Client: The target is a DUF2947 family protein from Oceanospirillaceae, and the binder is a 65-residue minibinder.
Target sequence: MSNYVPLSSFSKSWVFNRQDPFVSEEDKREIKWLSESKAADIWRDYISANHLHPELLKEEDWVVDTANEAGREAWEPRWESEEESLPDFVVEHLSHWGDDTKVFYCCSSDIVFETTWGVFKRTWKAFLFLDNGPVLVGRKKKQGVQFCTDGFARVLNRPV
Starting binder, our first baseline: MSEAELRDLDLVRRFLRYFRKRMDLALARVGAGDPEARAAIVRRYARKIRELFRDFEEGLRREAQ

Predicted structure:
């Protein structure tokens, strides 16, 4: 059973096919939609064993616990600007991730994308149209970022 | 209207807000004194919006199949 489903079969995959925000064909090939079962495994292991969507997370989930939040700043002004890079404080929080670090963009327990940190840095604006409070985490990393629907990005550390 | 169509419309609304904000920023940088530059900016964003609706319609056709 494959861990991946063709990205073109995702109903909103057209967000990655635009000239603005632009996603190259090379980068698009590195954006992988996980199968429902693999997405559930990633969500359980990285986000929550008990709640299946960011809006359903409760105080027992590490993501919403303020003790795990290292800072927050607005992401929408940079997203709306002609500047292509992620907000500086996000890049700084994730500064020890290499460009080849595998990352998971977690929209819900059944919708998770896998890419690399390098690709995400180039394509984040397209990803953020898939906005239900997604959580970005790195494979075998403790750092994460939640891009909240209120327009703030919360930089996070998973408890050990 | 189906739940899927409502979610697709919400995505289009996000894009329209995104383009409106970016257009406003571009117009602010130019200022009021250069009507040709302002018109070019408006035409650029009008084109982006036309492309958005084209892609949205194509996405709907795929979902119906």
């Amino acid at each position: 059973m494959s861990n991946y489903v063709p990205l073109s079969s995702f109903s909103k995959s057209w967000v990655f096919n635009r000239q603005d925000p632009f996603v190259s064909e090379e980068d698009k090939r590195e954006i992988k939609w996980l199968s429902e079962s693999k997405a559930a495994d990633i969500w359980r292991d990285y986000i929550s064993a008990n709640h299946l969507h960011p809006e359903l997370l409760k105080e027992e989930d590490w993501v919403v616990d303020t003790a795990n939040e290292a800072g927050r700043e607005a992401w929408e002004p940079r997203w709306e600007s002609e500047e292509e890079s992620l907000p500086d404080f996000v890049v700084e929080h994730l500064s020890h991730w290499g460009d080849d670090t595998k990352v998971f963009y977690c929209c819900s327990s059944d919708i998770v994308f896998e890419t690399t940190w390098g690709v995400f840095k180039r394509t984040w604006k397209a990803f953020l149209f898939l906005d239900n409070g997604p959580v970005l985490v790195g494979r075998k990393k403790k750092q994460g970022v939640q891009f909240c629907t209120d327009g703030f990005a919360r930089v996070l550390n998973r408890p050990v | 209207m189906s739940e899927a169509e409502l979610r697709d419309l919400d995505l289009v609304r996000r894009f329209l807000r995104y383009f409106r904000k970016r257009m406003d920023l571009a117009l602010a940088r130019v200022g009021a004194g250069d009507p040709e530059a302002r018109a070019a900016i408006v035409r650029r964003y009008a084109r982006k919006i036309r492309e958005l609706f084209r892609d949205f319609e194509e996405g709907l056709r795929r979902e119906a199949q």
The structures and binding outcomes we discuss are all computed; they may be plausible, but none has been measured. Take the mutant with R17→V and E51→N. Is its predicted binding stronger or weaker?

Consultant: Weaker, by prediction, so the baseline stays. R17, on the binder's helix 1, lies lightly against the target's E76, and V17 makes no steady contact. E51, on helix 2, only grazes the target's R18, and N51 does the same. The likelier cost is the lost positive charge near acidic E76, though the pair doesn't prove it.

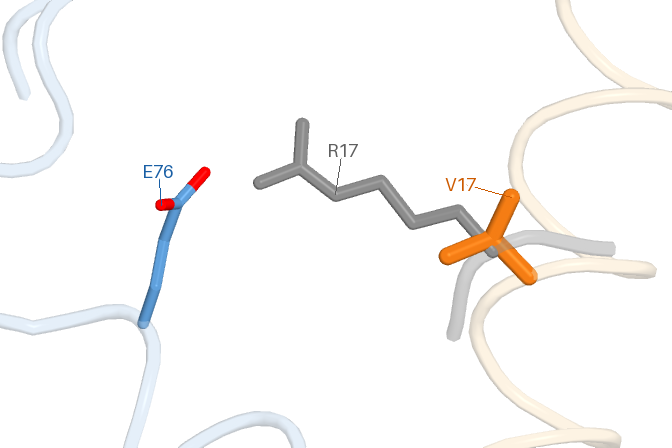
Close-up of R17→V, with the old side chain in gray, the new one in orange and the target's E76 in blue. In every panel, a dashed line is a polar contact in that particular model; the text counts only contacts that most of the models share.

Client: Next, R44→K with D55→E. Is predicted binding to the target worse or better?

Consultant: Worse, according to the model, and the baseline is unchanged. Both residues are on helix 2. R44 has a slight contact with the target's E82 that K44 doesn't keep up. D55 forms a salt bridge with the target's R18, and so does E55. Both swaps preserve charge, so the contacts offer no clear reason for the drop.

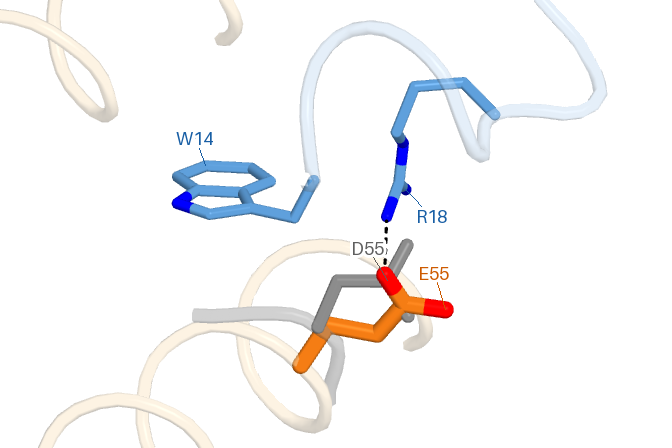
Close-up of D55→E beside the target's W14 and R18.

Client: What about R14→S plus R22→A? Is complex formation predicted to be favoured or disfavoured?

Consultant: Strongly disfavoured in the prediction; the baseline stays. Both arginines are on helix 1. The side chain of R14 H-bonds to the backbone of the target's L128 and forms a salt bridge with D131. R22 has a salt bridge with D20 and side-chain H-bonds to the backbone of E80 and S81. With S14 and A22, the model can't place the binder reliably. Presumably the short, uncharged replacements can't supply those polar contacts, but the two losses aren't separated.

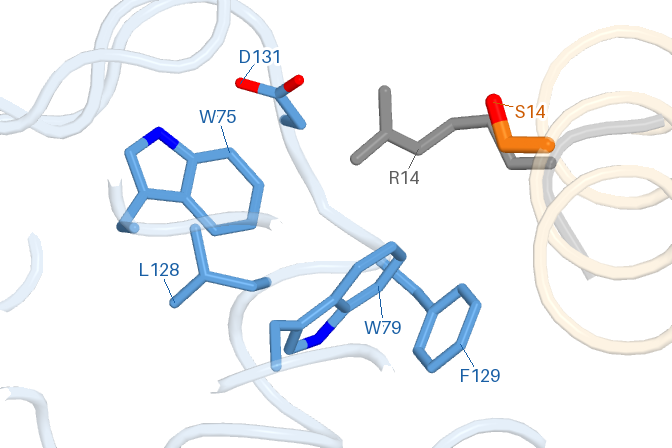
Close-up of R14→S, laid onto the earlier design's pose, with the target's W75, W79, L128, F129 and D131.

Client: How would you characterise the binding outcome of R17→K with R29→K?

Consultant: Essentially unchanged binding is predicted, so the swaps aren't carried forward. On helix 1, R17's light touch on the target's E76 disappears with K17. R29's salt bridge with the target's E82 survives as K29. Nearby, the binder's R14 now packs on F129 instead of D131. Keeping a positive charge at both positions probably explains the tolerance.

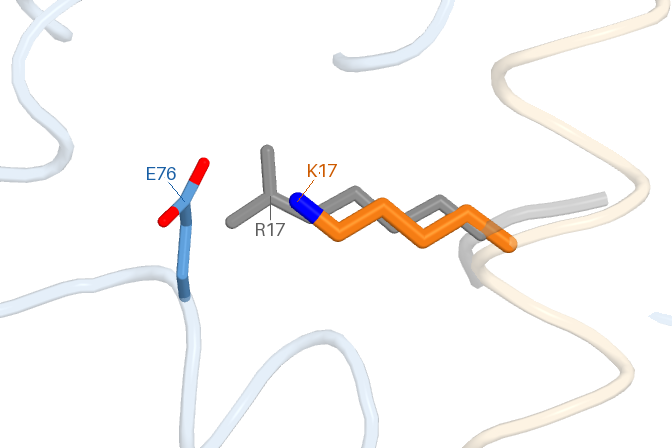
Close-up of R17→K near the target's E76.

Client: K21→L and L25→T: good or bad for binding?

Consultant: Bad, and by a large margin in the prediction. The baseline stays. K21, on helix 1, packs on the target's E80, and L21 still does. One turn along, L25 brushes E80 and S81, while T25 has no steady contact. Those changes look too small to explain such a fall, and the pair leaves open which swap matters more.

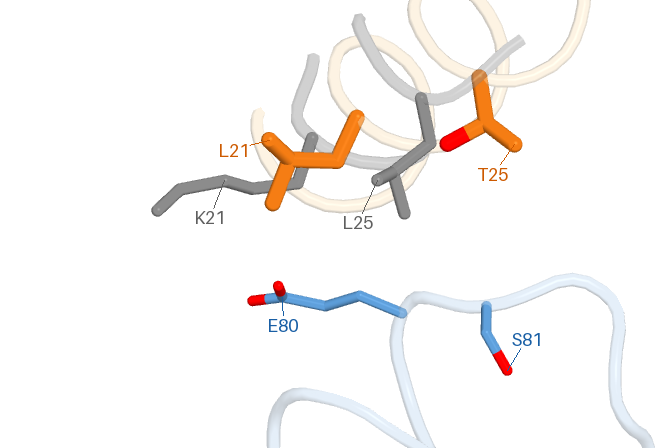
Close-up of K21→L and L25→T beside the target's E80 and S81.

Client: Now L11→E and D55→V. Is predicted binding gained or reduced?

Consultant: Greatly reduced, the model says, and the baseline holds. L11, on helix 1, packs on the target's K12, W14, V15 and F129. D55, on helix 2, pairs with the target's R18. With E11 and V55, no dependable arrangement of the complex emerges. A charged side chain probably sits poorly against that largely greasy patch, while V55 can't form the salt bridge; the shares of blame are unknown.

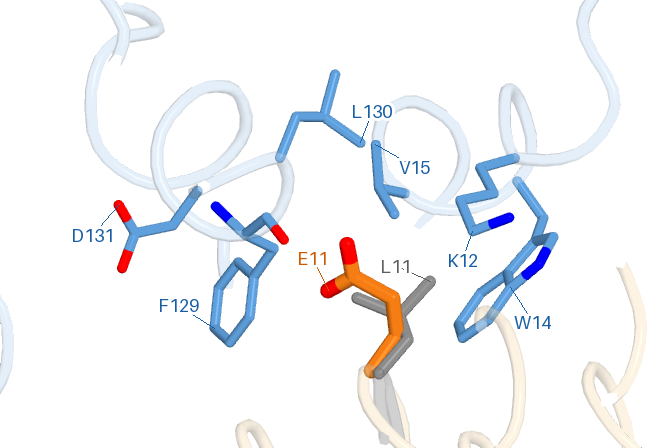
Close-up of L11→E, laid onto the earlier design's pose, with the target's K12, W14, V15, F129, L130 and D131.

Client: Same helix, other swaps: L11→V and F15→Y. Would you pick stronger or weaker for the predicted binding?

Consultant: Stronger, as predicted, so both swaps enter the baseline. V11 still packs on the target's K12, W14 and F129 but gives up V15. Y15 keeps F15's packing on W14, V15, R18 and F129. Around them, the binder's R14 trades its salt bridge with D131 for packing on F129 and an H-bond to N132, and E51's backbone now H-bonds to R18. One inference is that the greasy contact largely survives while its polar surroundings improve. Neither swap can claim the credit alone.

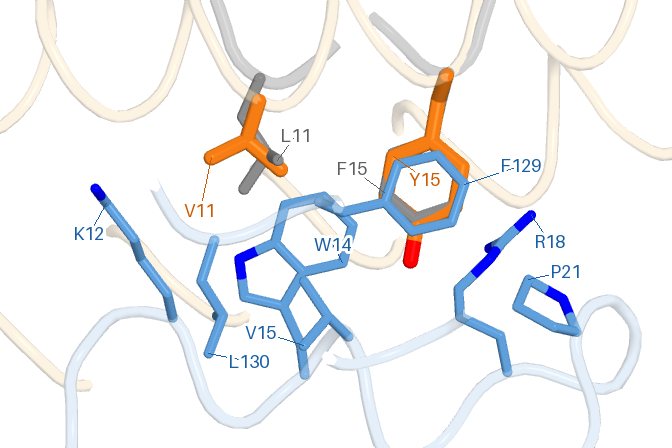
Close-up of L11→V and F15→Y with the target's K12, W14, V15, R18, P21, F129 and L130.

Client: On that new baseline, E51→S with L52→M. Is binding predicted to be worse or better?

Consultant: Better, in the model's estimate, and this mutant becomes the baseline. Both positions are on helix 2. S51 keeps the backbone H-bond to the target's R18 that E51 had, and adds another H-bond to R18. M52 packs on W14, as L52 did. F19 loses its packing on D20, which evidently isn't decisive. The added H-bond may contribute, but the swaps weren't tried apart.

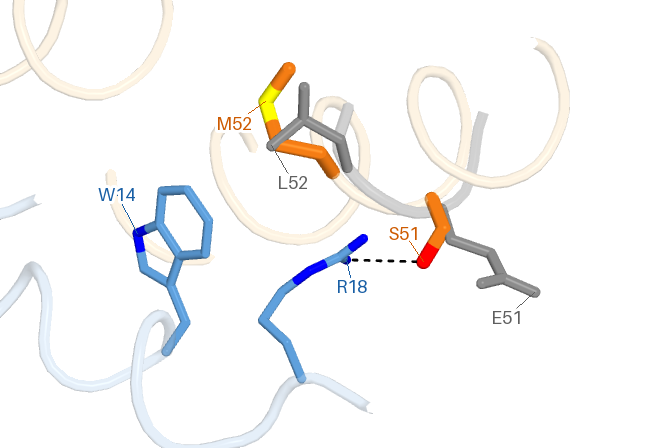
Close-up of E51→S and L52→M beside the target's W14 and R18.

Client: Then R29→H and M52→Y. Is the complex predicted to be favoured or disfavoured?

Consultant: Heavily disfavoured, by prediction; the baseline stays. R29, on helix 1, has a salt bridge with the target's E82, and M52, on helix 2, packs on W14. With H29 and Y52, the modelled binding arrangement can't be trusted. The bulkier, rigid ring at 52 may fit badly, and histidine is a less dependable positive charge than arginine. This mutant can't say which matters more.

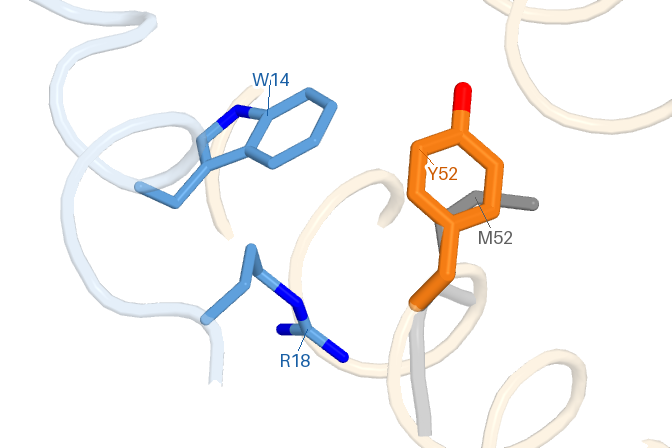
Close-up of M52→Y beside the target's W14 and R18.

Client: Characterise the outcome of Y15→F with R47→G.

Consultant: Binding is predicted to be about unchanged, so the baseline keeps Y15 and R47. F15, on helix 1, packs on the target's W14, V15 and F129 just as Y15 does, and also reaches R18. R47, on helix 2, has no steady target contact before or after its swap. The aromatic ring at 15 probably matters more than tyrosine's hydroxyl.

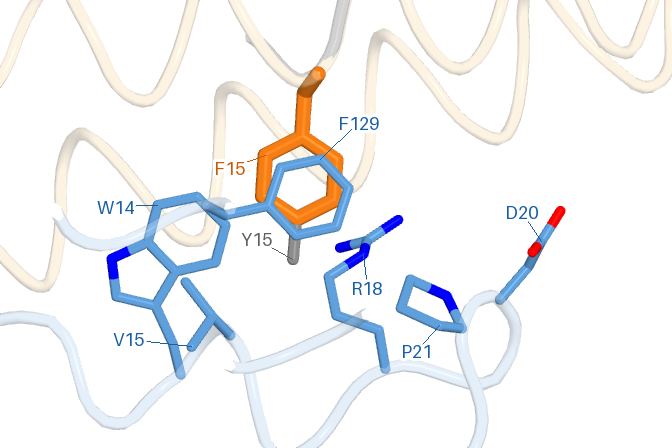
Close-up of Y15→F with the target's W14, V15, R18, D20, P21 and F129.

Client: K21→R and R62→A: good or bad for predicted binding?

Consultant: Neither, as far as the prediction shows; the baseline stays. On helix 1, R21 packs on the target's E80 as K21 does. R62, on helix 2, only skims S8, F10, S11, S13 and W14, and A62 loses even that. Such loose contacts were probably worth little.

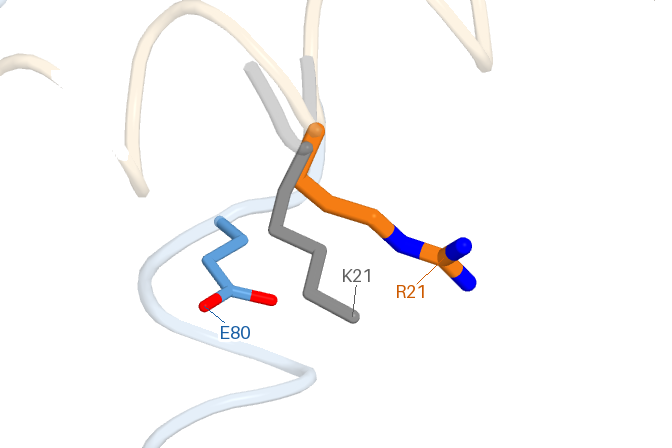
Close-up of K21→R beside the target's E80.

Client: D10→S with R17→G. Is predicted binding gained or reduced?

Consultant: Sharply reduced, in the model, so the baseline is kept. Both are on helix 1. D10 lies lightly against the target's N132, and S10 doesn't hold that contact. In this baseline R17 has salt bridges with E76 and E80, and G17 has none. The binder's R14 regains a salt bridge with D131 but loses its H-bonds to F129's backbone and N132. Losing R17's charge is a likely contributor, though D10→S came with it.

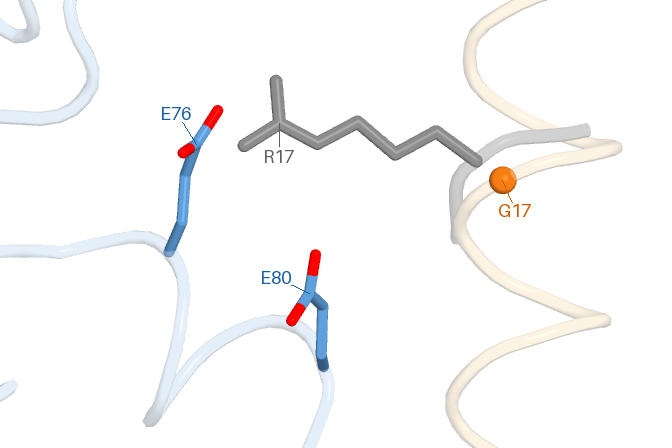
Close-up of R17→G with the target's E76 and E80.

Client: F19→Y and L25→Q. Stronger or weaker?

Consultant: Stronger, by prediction, and both swaps join the baseline. On helix 1, F19 merely brushes the target's R18 and D20. Y19 H-bonds to R18 and to D20's backbone, and packs on D20. L25's faint contact with E80 and S81 gives way to Q25's side-chain H-bond to E80's backbone. R22 also packs on S81 and E82. Polar groups seem to suit this part of the target, though the gain can't be divided between the two.

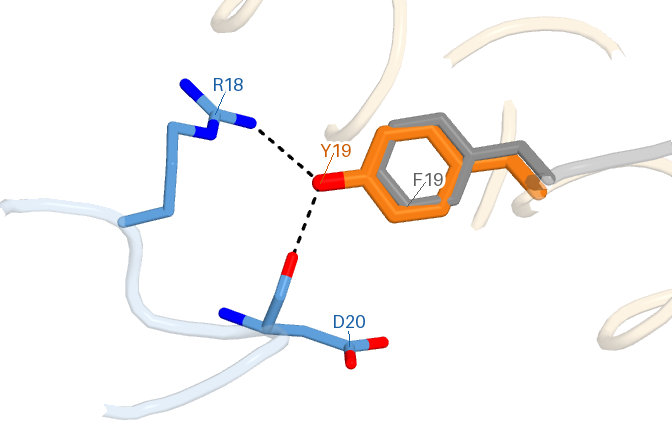
Close-up of F19→Y beside the target's R18 and D20.

Client: With those in place, Y15→M and M52→Y. Worse or better predicted binding?

Consultant: Much worse, the prediction says; the baseline stays. M15 packs only on the target's F129, dropping Y15's contacts with W14, V15 and R18. Y52 packs on W14 and F129, where M52 had W14 alone. The binder's R14 leaves F129 for W75 and W79. Moving the aromatic ring from 15 to 52 apparently doesn't preserve the fit, but the pair can't rank the two swaps.

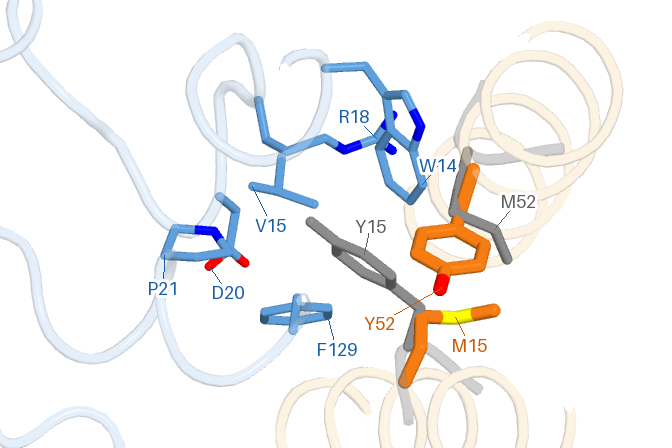
Close-up of Y15→M and M52→Y with the target's W14, V15, R18, D20, P21 and F129.

Client: K21→M with R29→K: is the complex favoured or disfavoured?

Consultant: Neither; predicted formation is about the same, and the baseline stays. On helix 1, M21 packs on the target's E80 as K21 does, and K29 keeps R29's salt bridge with E82. Retained packing at 21 and retained charge at 29 would fit that result.

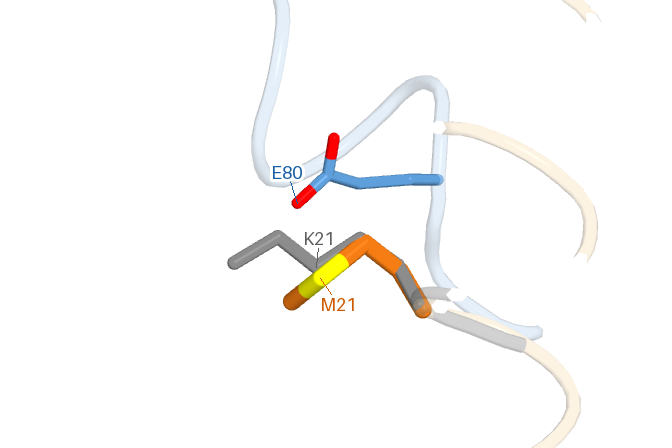
Close-up of K21→M beside the target's E80.

Client: And K21→N with M52→Y? How do you characterise that?

Consultant: Severely impaired binding is predicted, so the baseline stands. K21 packs on the target's E80 and M52 on W14, but with N21 and Y52 the model finds no placement worth relying on. Tyrosine's bulk at 52 is a reasonable suspect, though N21 may contribute.

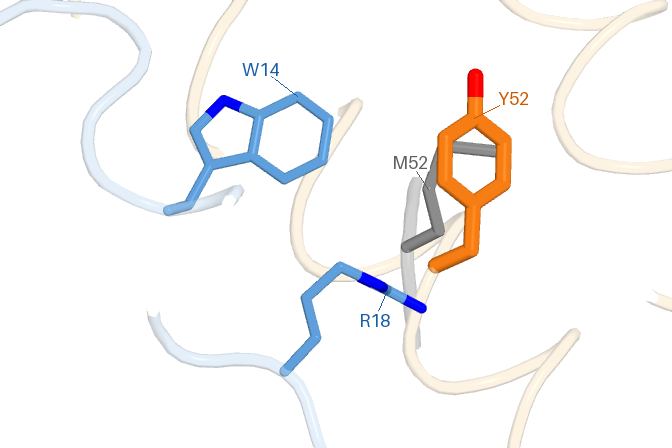
Close-up of M52→Y beside the target's W14 and R18.

Client: So which design is the overall best?

Consultant: The baseline carrying L11→V, F15→Y, E51→S, L52→M, F19→Y and L25→Q. Its binding is predicted to be far stronger than the starting binder's.
Final binder sequence: MSEAELRDLDVVRRYLRYYRKRMDQALARVGAGDPEARAAIVRRYARKIRSMFRDFEEGLRREAQ

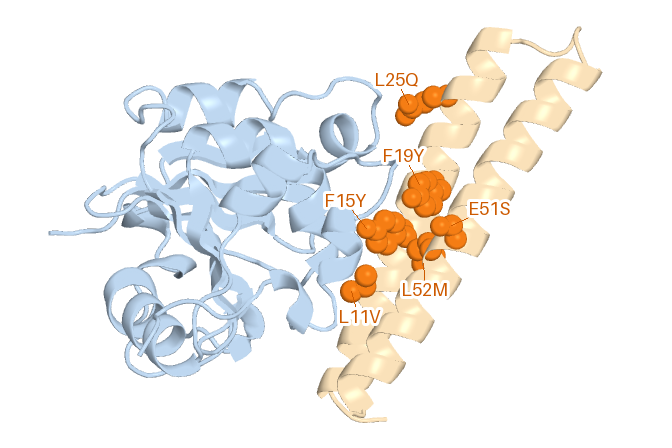
The whole final complex, with the target in pale blue, the binder in pale orange and the side chains that differ from the start as orange spheres.

Client: What does this target want from a binder?

Consultant: The predictions favor a greasy centre ringed by well-placed charge and polarity. Binder positions 11, 15 and 52 cover the target's W14, with 11 and 15 also reaching F129. They favor valine at 11, an aromatic ring at 15 and methionine at 52. Glutamate at 11 and methionine at 15 each appear in a badly failing pair, and tyrosine at 52 appears in three, so all are best avoided, though none was tested alone.

Around that centre, the target's acidic D20, E76, E80, E82 and D131 favor positive side chains. Keep arginine at 14 and 22, whose joint loss is predicted to be very costly. At 17 and 29, lysine looks tolerable in place of arginine; valine or glycine at 17 and histidine at 29 came with losses. Position 21 is less clear: arginine and methionine pass, while leucine and asparagine sit in failing pairs.

For the target's R18, the predictions favor aspartate at 55, serine at 51 and tyrosine at 19. Glutamine at 25 suits E80's backbone. Because swaps came in pairs, treat these as preferences to test one at a time.